# Substitutions in an antibody Fv against ribosomal protein uS11

The target was uS11, a protein of the small ribosomal subunit of Korarchaeum cryptofilum. Its site spanned strands, helices and an acidic loop.

Target sequence: MSTERKGKIGVAHIYSSFNDTIVHITDITGAETLARYSGGMFVDADRLEGSPYAALKAAMAAAKEAQRKGITHLIVKVRAPGGIKSRIPGPGATAAIRGLSRSQLTLIRVEDVTPIPHDGCRRPHGRRGRRV

Starting Fv: VH: EVQLVQSGAEVKKPGESLKISCKGSGYTFTKYYIGWVRQMPGKGLEWMGIIGPFGGSTRYSPSFQGQVTISADKSISTAYLQWSSLKASDTAMYYCARGLDPIKDNRSLAYWGQGTLVTVSS VL: QSVLTQPPSVSGAPGQRVTISCTGSSSNIGAGQNVHWYQQLPGTAPKLLIYGNNKRPSGVPDRFSGSKSGTSASLAITGLQSEDEADYYCQSYDSSLEARVFGGGTKLTVL

The predicted pose of the binder on its target:
């Protein structure tokens, strides 16, 4: 038995902070947005925007929209905001991954892609350039 | 100055399609939610749905899911509300609205369009 | 029936204080969701009056105030003026519907 349908791979970019969780699903190259949801679309209180509940709902909605557009598999890239003391993803990251996995999409792998800053431009001494 | 300018009033027959517009100016369009609100003649406000920042995806109230399509064209700072087949019960005033501020509150409806009156009759 | 219940009408004399209630449930206001208030003058688009339960946008007089307690919210208007005659709506988010919801509206009459 042969299958005429080929699975399509998308990339789920999860940006997770204490203030919000964003689930952004793109094509494999990253050029085309297939779905983009934030936790703030599912709550209306500042303290709830980064909650596990809001993240779960955003991820489920993003997965459903991507599935409708033909995605069958996801590479998941999790990113905290970056900078000093911002390497830890917010409380929504695990919930967003769970939300994606509750869909019919197959999660190929999960990667931590949080950028590591090379200079102190966001440190308390605080210029955009190198520390002097 | 922040402005939301909606397309003009429409008179339609049942079964016709319609797409009304909401053009934003005076701000960075993609930073804000745009919401749509219905007000039937002599009735209160009804939340229809939103489109998220950065041309994000849409969320609909259950009453409007599958009944309308919300979309946007970021290149001309315009949001849309669209019906594939109008019913007489779609006769109403339709408002678009934007949040107050991305930092303070992007989910209240701080700036409103002037409204688009849609009349559907045979 | 509205998910958020408001009295259909309230009235007051000029200079007096009136309050408008907005009664929700544990799936909206009682879950800690924000309440926003809108004023709609006859024949005009609504205007944001109170956001985030108790905050005023620029240009809204301090005689308008909001509060929230338990599953309910309240809009207070002191120093009532004839120009305050309008419809008033509360709005919150409801987790059971997974949607934002408006109250049914309250017509304020200035006597």
């Amino acid at each position: 038995m042969s299958t005429e349908r080929k699975g399509k791979i998308g990339v789920a970019h999860i940006y997770s902070s204490f203030n919000d969780t964003i689930v952004h699903i793109t094509d494999i190259t990253g050029a085309e947005t297939l779905a983009r949801y934030s936790g703030g679309m599912f709550v209306d209180a500042d303290r709830l925007e980064g909650s596990p509940y809001a993240a779960l709902k955003a991820a489920m909605a993003a997965a459903k929209e991507a599935q409708r557009k033909g995605i069958t598999h996801l590479i998941v890239k999790v990113r905290a905001p970056g900078g000093i003391k911002s390497r830890i993803p917010g409380p929504g990251a695990t919930a967003a991954i769970r939300g994606l996995s509750r869909s019919q999409l197959t999660l190929i792998r999960v990667e931590d892609v949080t950028p590591i800053p090379h200079d102190g431009c966001r440190r308390p001494h605080g210029r955009r350039g190198r520390r002097v | 100055e922040v402005q939301l300018v909606q397309s003009g009033a429409e008179v339609k027959k049942p079964g016709e399609s319609l797409k009304i517009s909401c053009k934003g100016s005076g701000y960075t369009f993609t930073k804000y939610y745009i919401g749509w609100v219905r007000q039937m003649p002599g009735k209160g406000l009804e939340w229809m749905g939103i489109i998220g920042p950065f041309g994000g995806s849409t969320r609909y109230s259950p009453s409007f899911q599958g009944q309308v399509t919300i979309s946007a064209d970021k290149s001309i700072s315009t949001a849309y509300l669209q019906w594939s087949s109008l019913k007489a019960s779609d006769t109403a005033m339709y408002y678009c609205a934007r949040g107050l501020d991305p930092i303070k509150d992007n989910r209240s409806l701080a700036y409103w369009g002037q409204g688009t009156l849609v009349t559907v009759s045979s | 029936q509205s998910v958020l219940t408001q009295p259909p009408s309230v009235s007051g004399a000029p200079g007096q204080r009136v309050t408008i209630s907005c009664t929700g449930s544990s799936s909206n206001i009682g879950a800690g969701q924000n309440v926003h208030w809108y004023q709609q003058l006859p024949g005009t688009a609504p205007k944001l009056l109170i956001y985030g339960n108790n905050k005023r946008p620029s240009g809204v007089p301090d005689r308008f105030s909001g509060s929230k307690s338990g599953t309910s919210a309240s809009l207070a208007i002191t120093g009532l003026q004839s120009e305050d005659e309008a419809d008033y709506y509360c709005q919150s988010y409801d987790s059971s519907l997974e949607a934002r919801v408006f109250g049914g509206g309250t017509k304020l009459t200035v006597l």

All structures and outcomes here were model predictions, and experiments might show otherwise. Numbering is sequential along each chain, with HC and LC marking the binder's heavy and light chains. Each candidate was built on and compared with the reference, the best design so far, initially the starting Fv.

## HC G52M and LC N34R

With HC G52M and LC N34R, the binder was predicted to be a looser partner. HC Gly52 had grazed target Met41, while LC Asn34 had shared a backbone hydrogen bond with target Asp44. The candidate had no reliable pose, leaving the cause unclear.

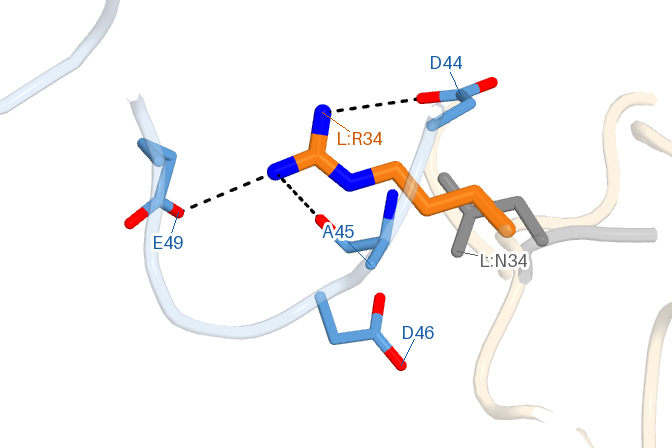
LC N34R near target Asp44, Ala45, Asp46 and Glu49, with the old side chain gray, the new one orange and target residues blue. Each close-up shows one of several predicted models, with close polar atoms joined by dashes; the text counts only contacts that most of the models share.

## HC I103T and HC D105S

Given HC I103T and D105S, computed binding stayed about level, and the reference stood. HC Ser105 removed a negative charge near target Asp44 and rested against Gly40, but LC Arg100 lost its hydrogen bond to that glycine, perhaps offsetting the relief. Neither residue at HC 103 made steady contact.

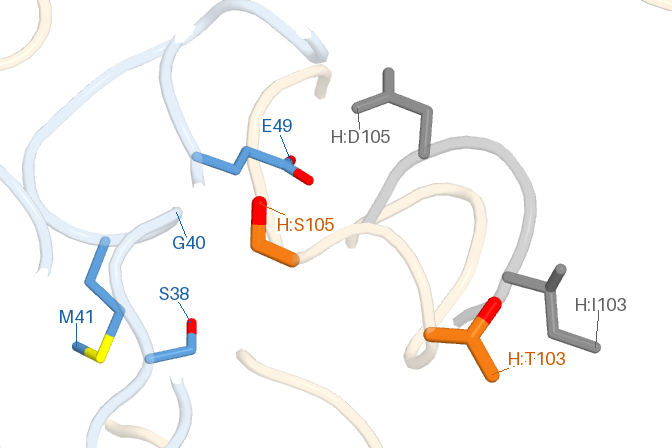
HC D105S and I103T with target Ser38, Gly40, Met41 and Glu49, the old binder overlaid on the new pose.

## HC Y33V and HC G56E

The HC Y33V and G56E variant lost predicted affinity. HC Tyr33 had hydrogen-bonded to target Ser38 and lain against Met41, whereas HC Gly56 had only brushed Arg36. No dependable pose emerged, but valine lacks tyrosine's hydroxyl and reach, a plausible cost.

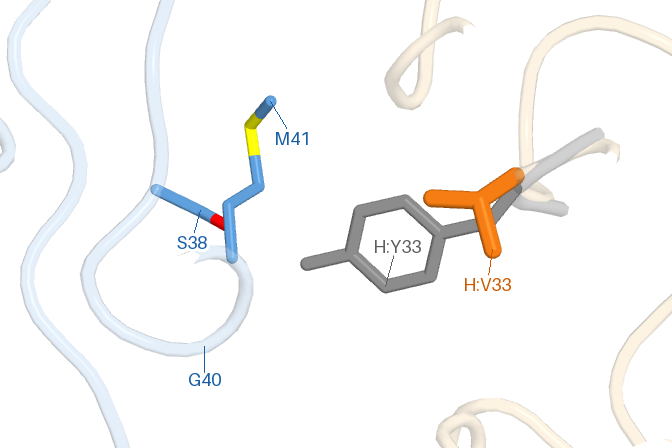
HC Y33V beside target Ser38, Gly40 and Met41.

## LC Q33V and LC R100I

Modeling suggested that, upon LC Q33V and R100I, the binder lost affinity. LC Gln33 and Arg100 had hydrogen-bonded to the target backbone at Asp44 and Gly40, respectively. The new pose was uncertain, but hydrocarbon side chains cannot supply such bonds.

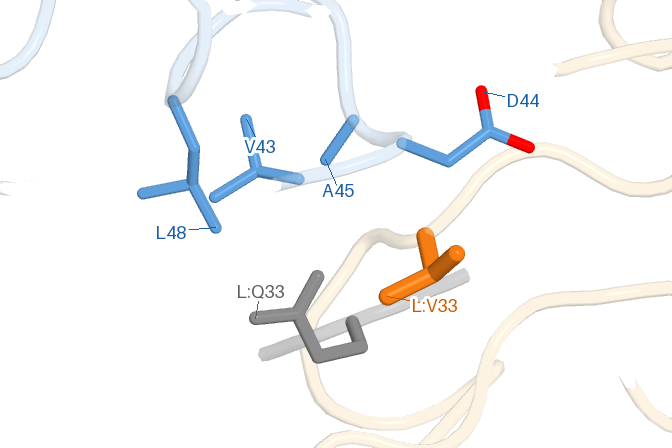
LC Q33V beside target Val43, Asp44, Ala45 and Leu48.

## LC A31G and LC Q33N

LC A31G and Q33N made the binder a looser partner in the model. LC Ala31 had lacked steady contact, and asparagine preserved the amide with which LC Gln33 had bonded target Asp44. Without a trustworthy pose, the contacts did not explain the loss.

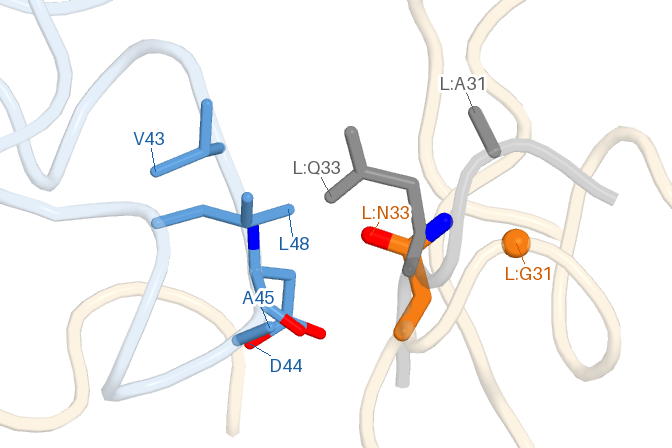
LC Q33N and A31G near target Val43, Asp44, Ala45 and Leu48.

## HC I50F and LC R100N

Predicted binding dropped with HC I50F and LC R100N. HC Ile50 had skimmed target Met41, and LC Arg100 had reached the Gly40 backbone. Crowding by phenylalanine or asparagine's shorter reach might have been responsible, though the complex could not be placed confidently.

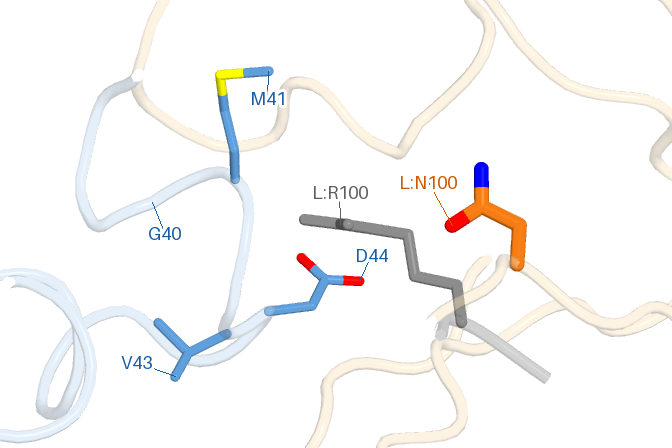
LC R100N with target Gly40, Met41, Val43 and Asp44.

## HC K104R and HC R107I

The candidate carrying HC K104R and R107I lost computed affinity. HC Lys104 had scarcely met the target, but HC Arg107 had formed salt bridges with target Asp44 and Asp46. Removing that charge beside an acidic loop seemed the likelier cause, although no firm pose supported this.

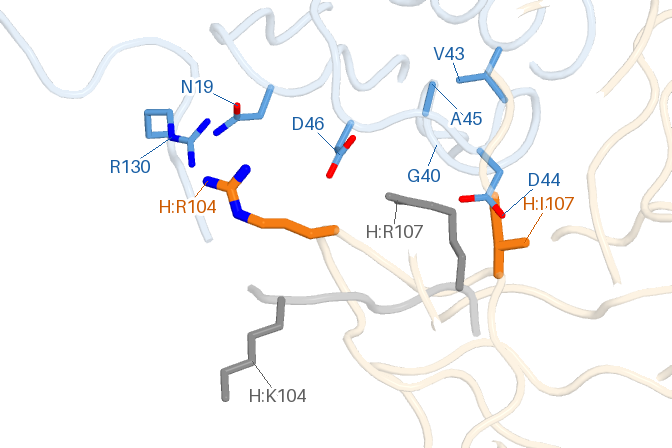
HC R107I and K104R near target Gly40, Asp44 and Asp46.

## HC D105S and LC S95L

Modeling suggested that, upon HC D105S and LC S95L, the binder gained affinity. HC Ser105 shed the like charge near target Asp44, hydrogen-bonded to the Gly40 backbone and touched Met41. LC Leu95 settled against target Tyr53, where serine had made no steady contact. LC Arg100 again lost its bond to target Gly40.

Since D105S had brought no gain alongside I103T, the hydrophobic contact probably mattered, though neither substitution was tested alone. Both entered the reference.

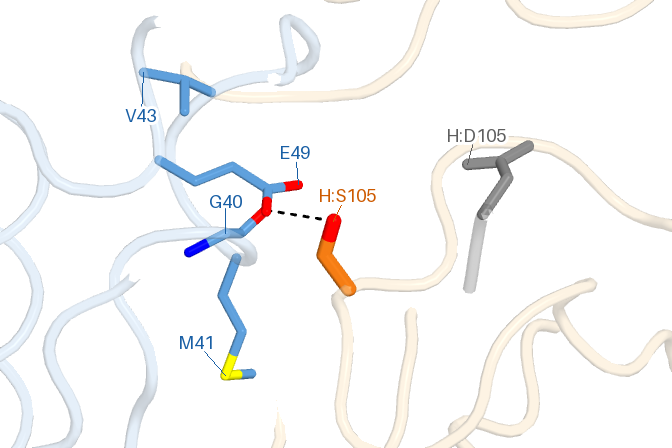
HC D105S with target Gly40, Met41, Val43 and Glu49, the old binder overlaid on the new pose.

## HC F54G and LC N34F

With HC F54G and LC N34F, the binder was predicted to be an essentially unchanged partner, and neither was kept. Glycine gave up the packing of HC Phe54 against target Arg36. LC Phe34 lost asparagine's side-chain bond to target Asp44 but retained the backbone bond and spread across Ala45 and Asp46. Gains and losses may have balanced.

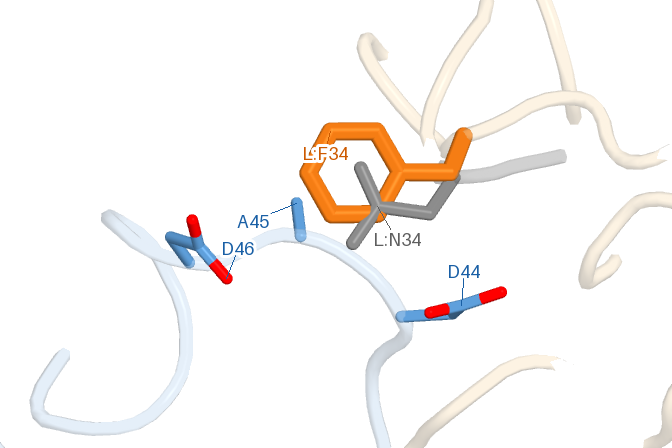
LC N34F beside target Asp44, Ala45 and Asp46.

## HC N106G and LC Y93N

Given HC N106G and LC Y93N, computed binding rose, and both joined the reference. LC Tyr93 had leaned on target Phe42, Val43 and Asp44. Asparagine kept the Asp44 contact and hydrogen-bonded to the Phe42 backbone, while LC Arg100 regained its bond to target Gly40. A compact amide may have suited this exposed backbone. HC 106 made no steady contact either way, although glycine could have altered the loop's shape.

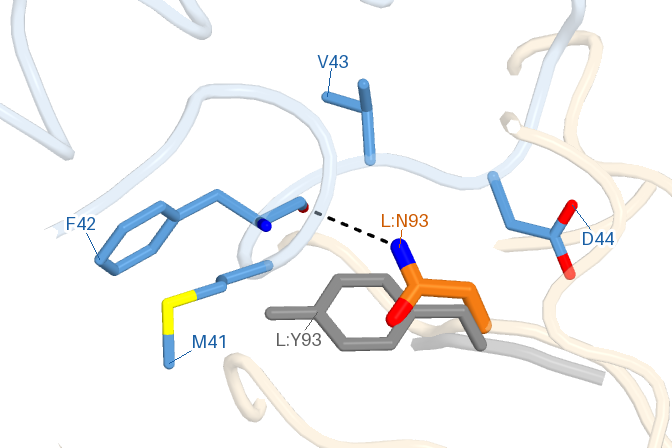
LC Y93N with target Met41, Phe42, Val43 and Asp44.

## HC F54E and LC L95Y

The HC F54E and LC L95Y variant roughly kept its predicted affinity and was set aside. HC Glu54 lost the contact with target Arg36, despite their opposite charges. LC Tyr95 preserved leucine's contact with target Tyr53 and added Val43, possibly compensating.

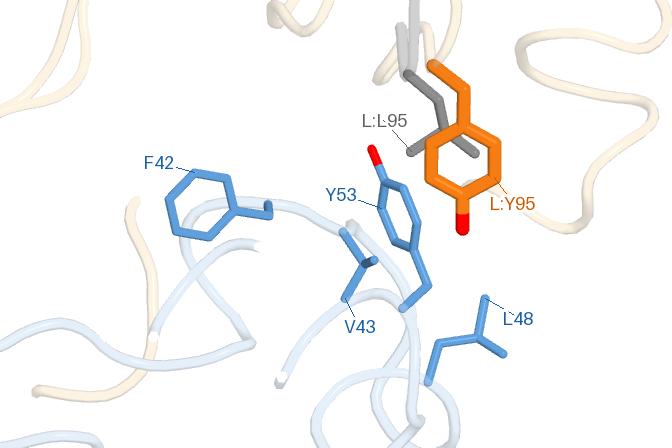
LC L95Y near target Phe42, Val43, Leu48 and Tyr53.

## HC K104R and LC Q33R

Modeling suggested that, upon HC K104R and LC Q33R, affinity fell sharply. HC Lys104 had only grazed target Glu49, whereas LC Gln33 had bonded the Asp44 backbone. Arginine may have fitted poorly at LC 33 despite the nearby acids, but no credible pose was available to confirm it.

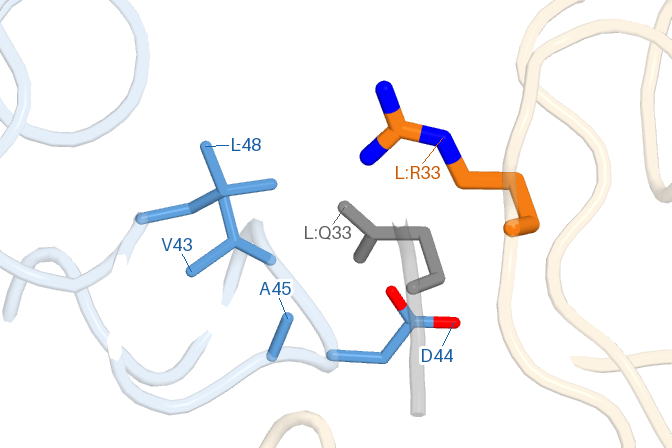
LC Q33R beside target Val43, Asp44, Ala45 and Leu48.

## HC F54D and LC G32Y

HC F54D and LC G32Y left the binder about as tight a partner in the model, so the reference stayed. HC Asp54 only brushed target Arg36, where phenylalanine had packed. LC Tyr32, like glycine, merely skirted target Asp44 and Ala45, adding a faint touch on Leu48. Both positions appeared peripheral.

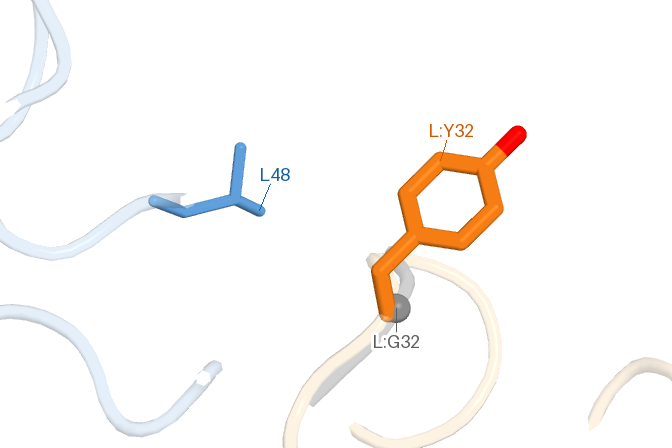
LC G32Y near target Leu48.

## LC Q33N and LC N34R

Predicted binding dropped with LC Q33N and N34R. Both positions kept their bonds to the target's Asp44 backbone, and LC Arg34 added salt bridges with Asp44, Asp46 and Glu49. However, hydrogen bonds from HC Tyr33 to target Ser38 and from LC Arg100 to target Gly40 disappeared. Charged groups must shed water to pair, so the new bridges may not have repaid those losses.

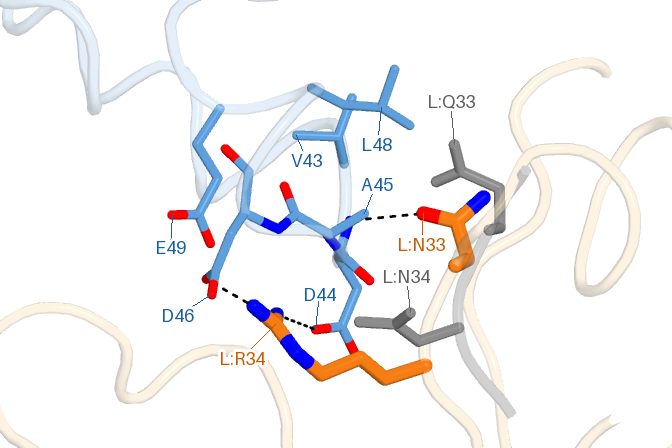
LC N34R and Q33N with target Asp44, Asp46 and Glu49.

## HC G52D and HC I103T

The HC G52D and I103T variant gained predicted affinity and became the reference. Where glycine had hardly touched target Met41, HC Asp52 formed a salt bridge with Arg36. HC 103 traded glancing contacts with target Asp20 and Glu49 for equally light ones with Arg36 and Ser38, and the HC Thr58 backbone gained a bond to target Tyr37. The salt bridge was a plausible explanation, though it was not isolated.

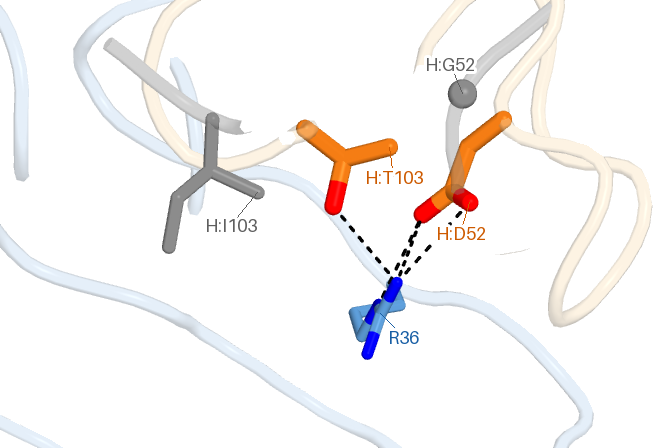
HC I103T and G52D near target Arg36, the old binder overlaid on the new pose.

## The resulting design

The best design combined HC G52D, I103T, D105S and N106G with LC Y93N and S95L, and was predicted to bind far better than the start.

Final Fv: VH: EVQLVQSGAEVKKPGESLKISCKGSGYTFTKYYIGWVRQMPGKGLEWMGIIDPFGGSTRYSPSFQGQVTISADKSISTAYLQWSSLKASDTAMYYCARGLDPTKSGRSLAYWGQGTLVTVSS VL: QSVLTQPPSVSGAPGQRVTISCTGSSSNIGAGQNVHWYQQLPGTAPKLLIYGNNKRPSGVPDRFSGSKSGTSASLAITGLQSEDEADYYCQSNDLSLEARVFGGGTKLTVL

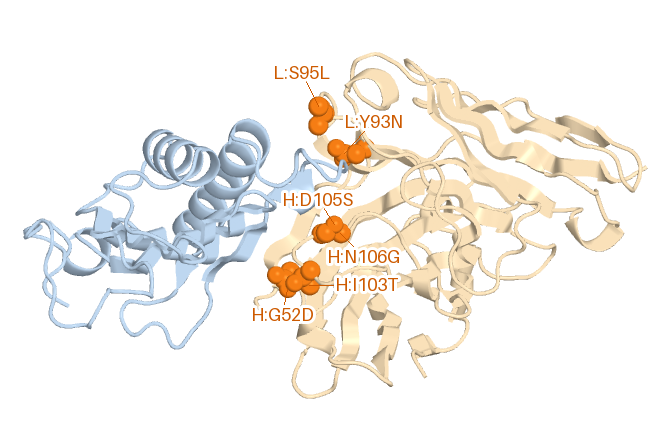
The whole final complex, with the target pale blue, the binder pale orange and side chains differing from the start as orange spheres.

## What this target wanted

Along the target's Gly40 to Asp44 stretch, the predictions favored hydrogen-bonding side chains: LC Gln33, Asn34, His36, Asn93 and Arg100. Around these they favored locally matched charges, with HC Arg107 facing target Asp46 and Glu49, HC Asp52 facing Arg36, LC Glu98 facing Lys57, and a neutral serine at HC 105. Packing came from HC Tyr33 and Ile50 on target Met41, and from leucine or tyrosine at LC 95 on target Tyr53. HC 54 tolerated several replacements.

Because substitutions came in pairs, the warnings remained inferences. The predictions disfavored replacing LC Gln33 or Arg100, putting aliphatic residues at HC 33 or 107, and adding arginine at LC 33 or 34 merely because the target loop was acidic.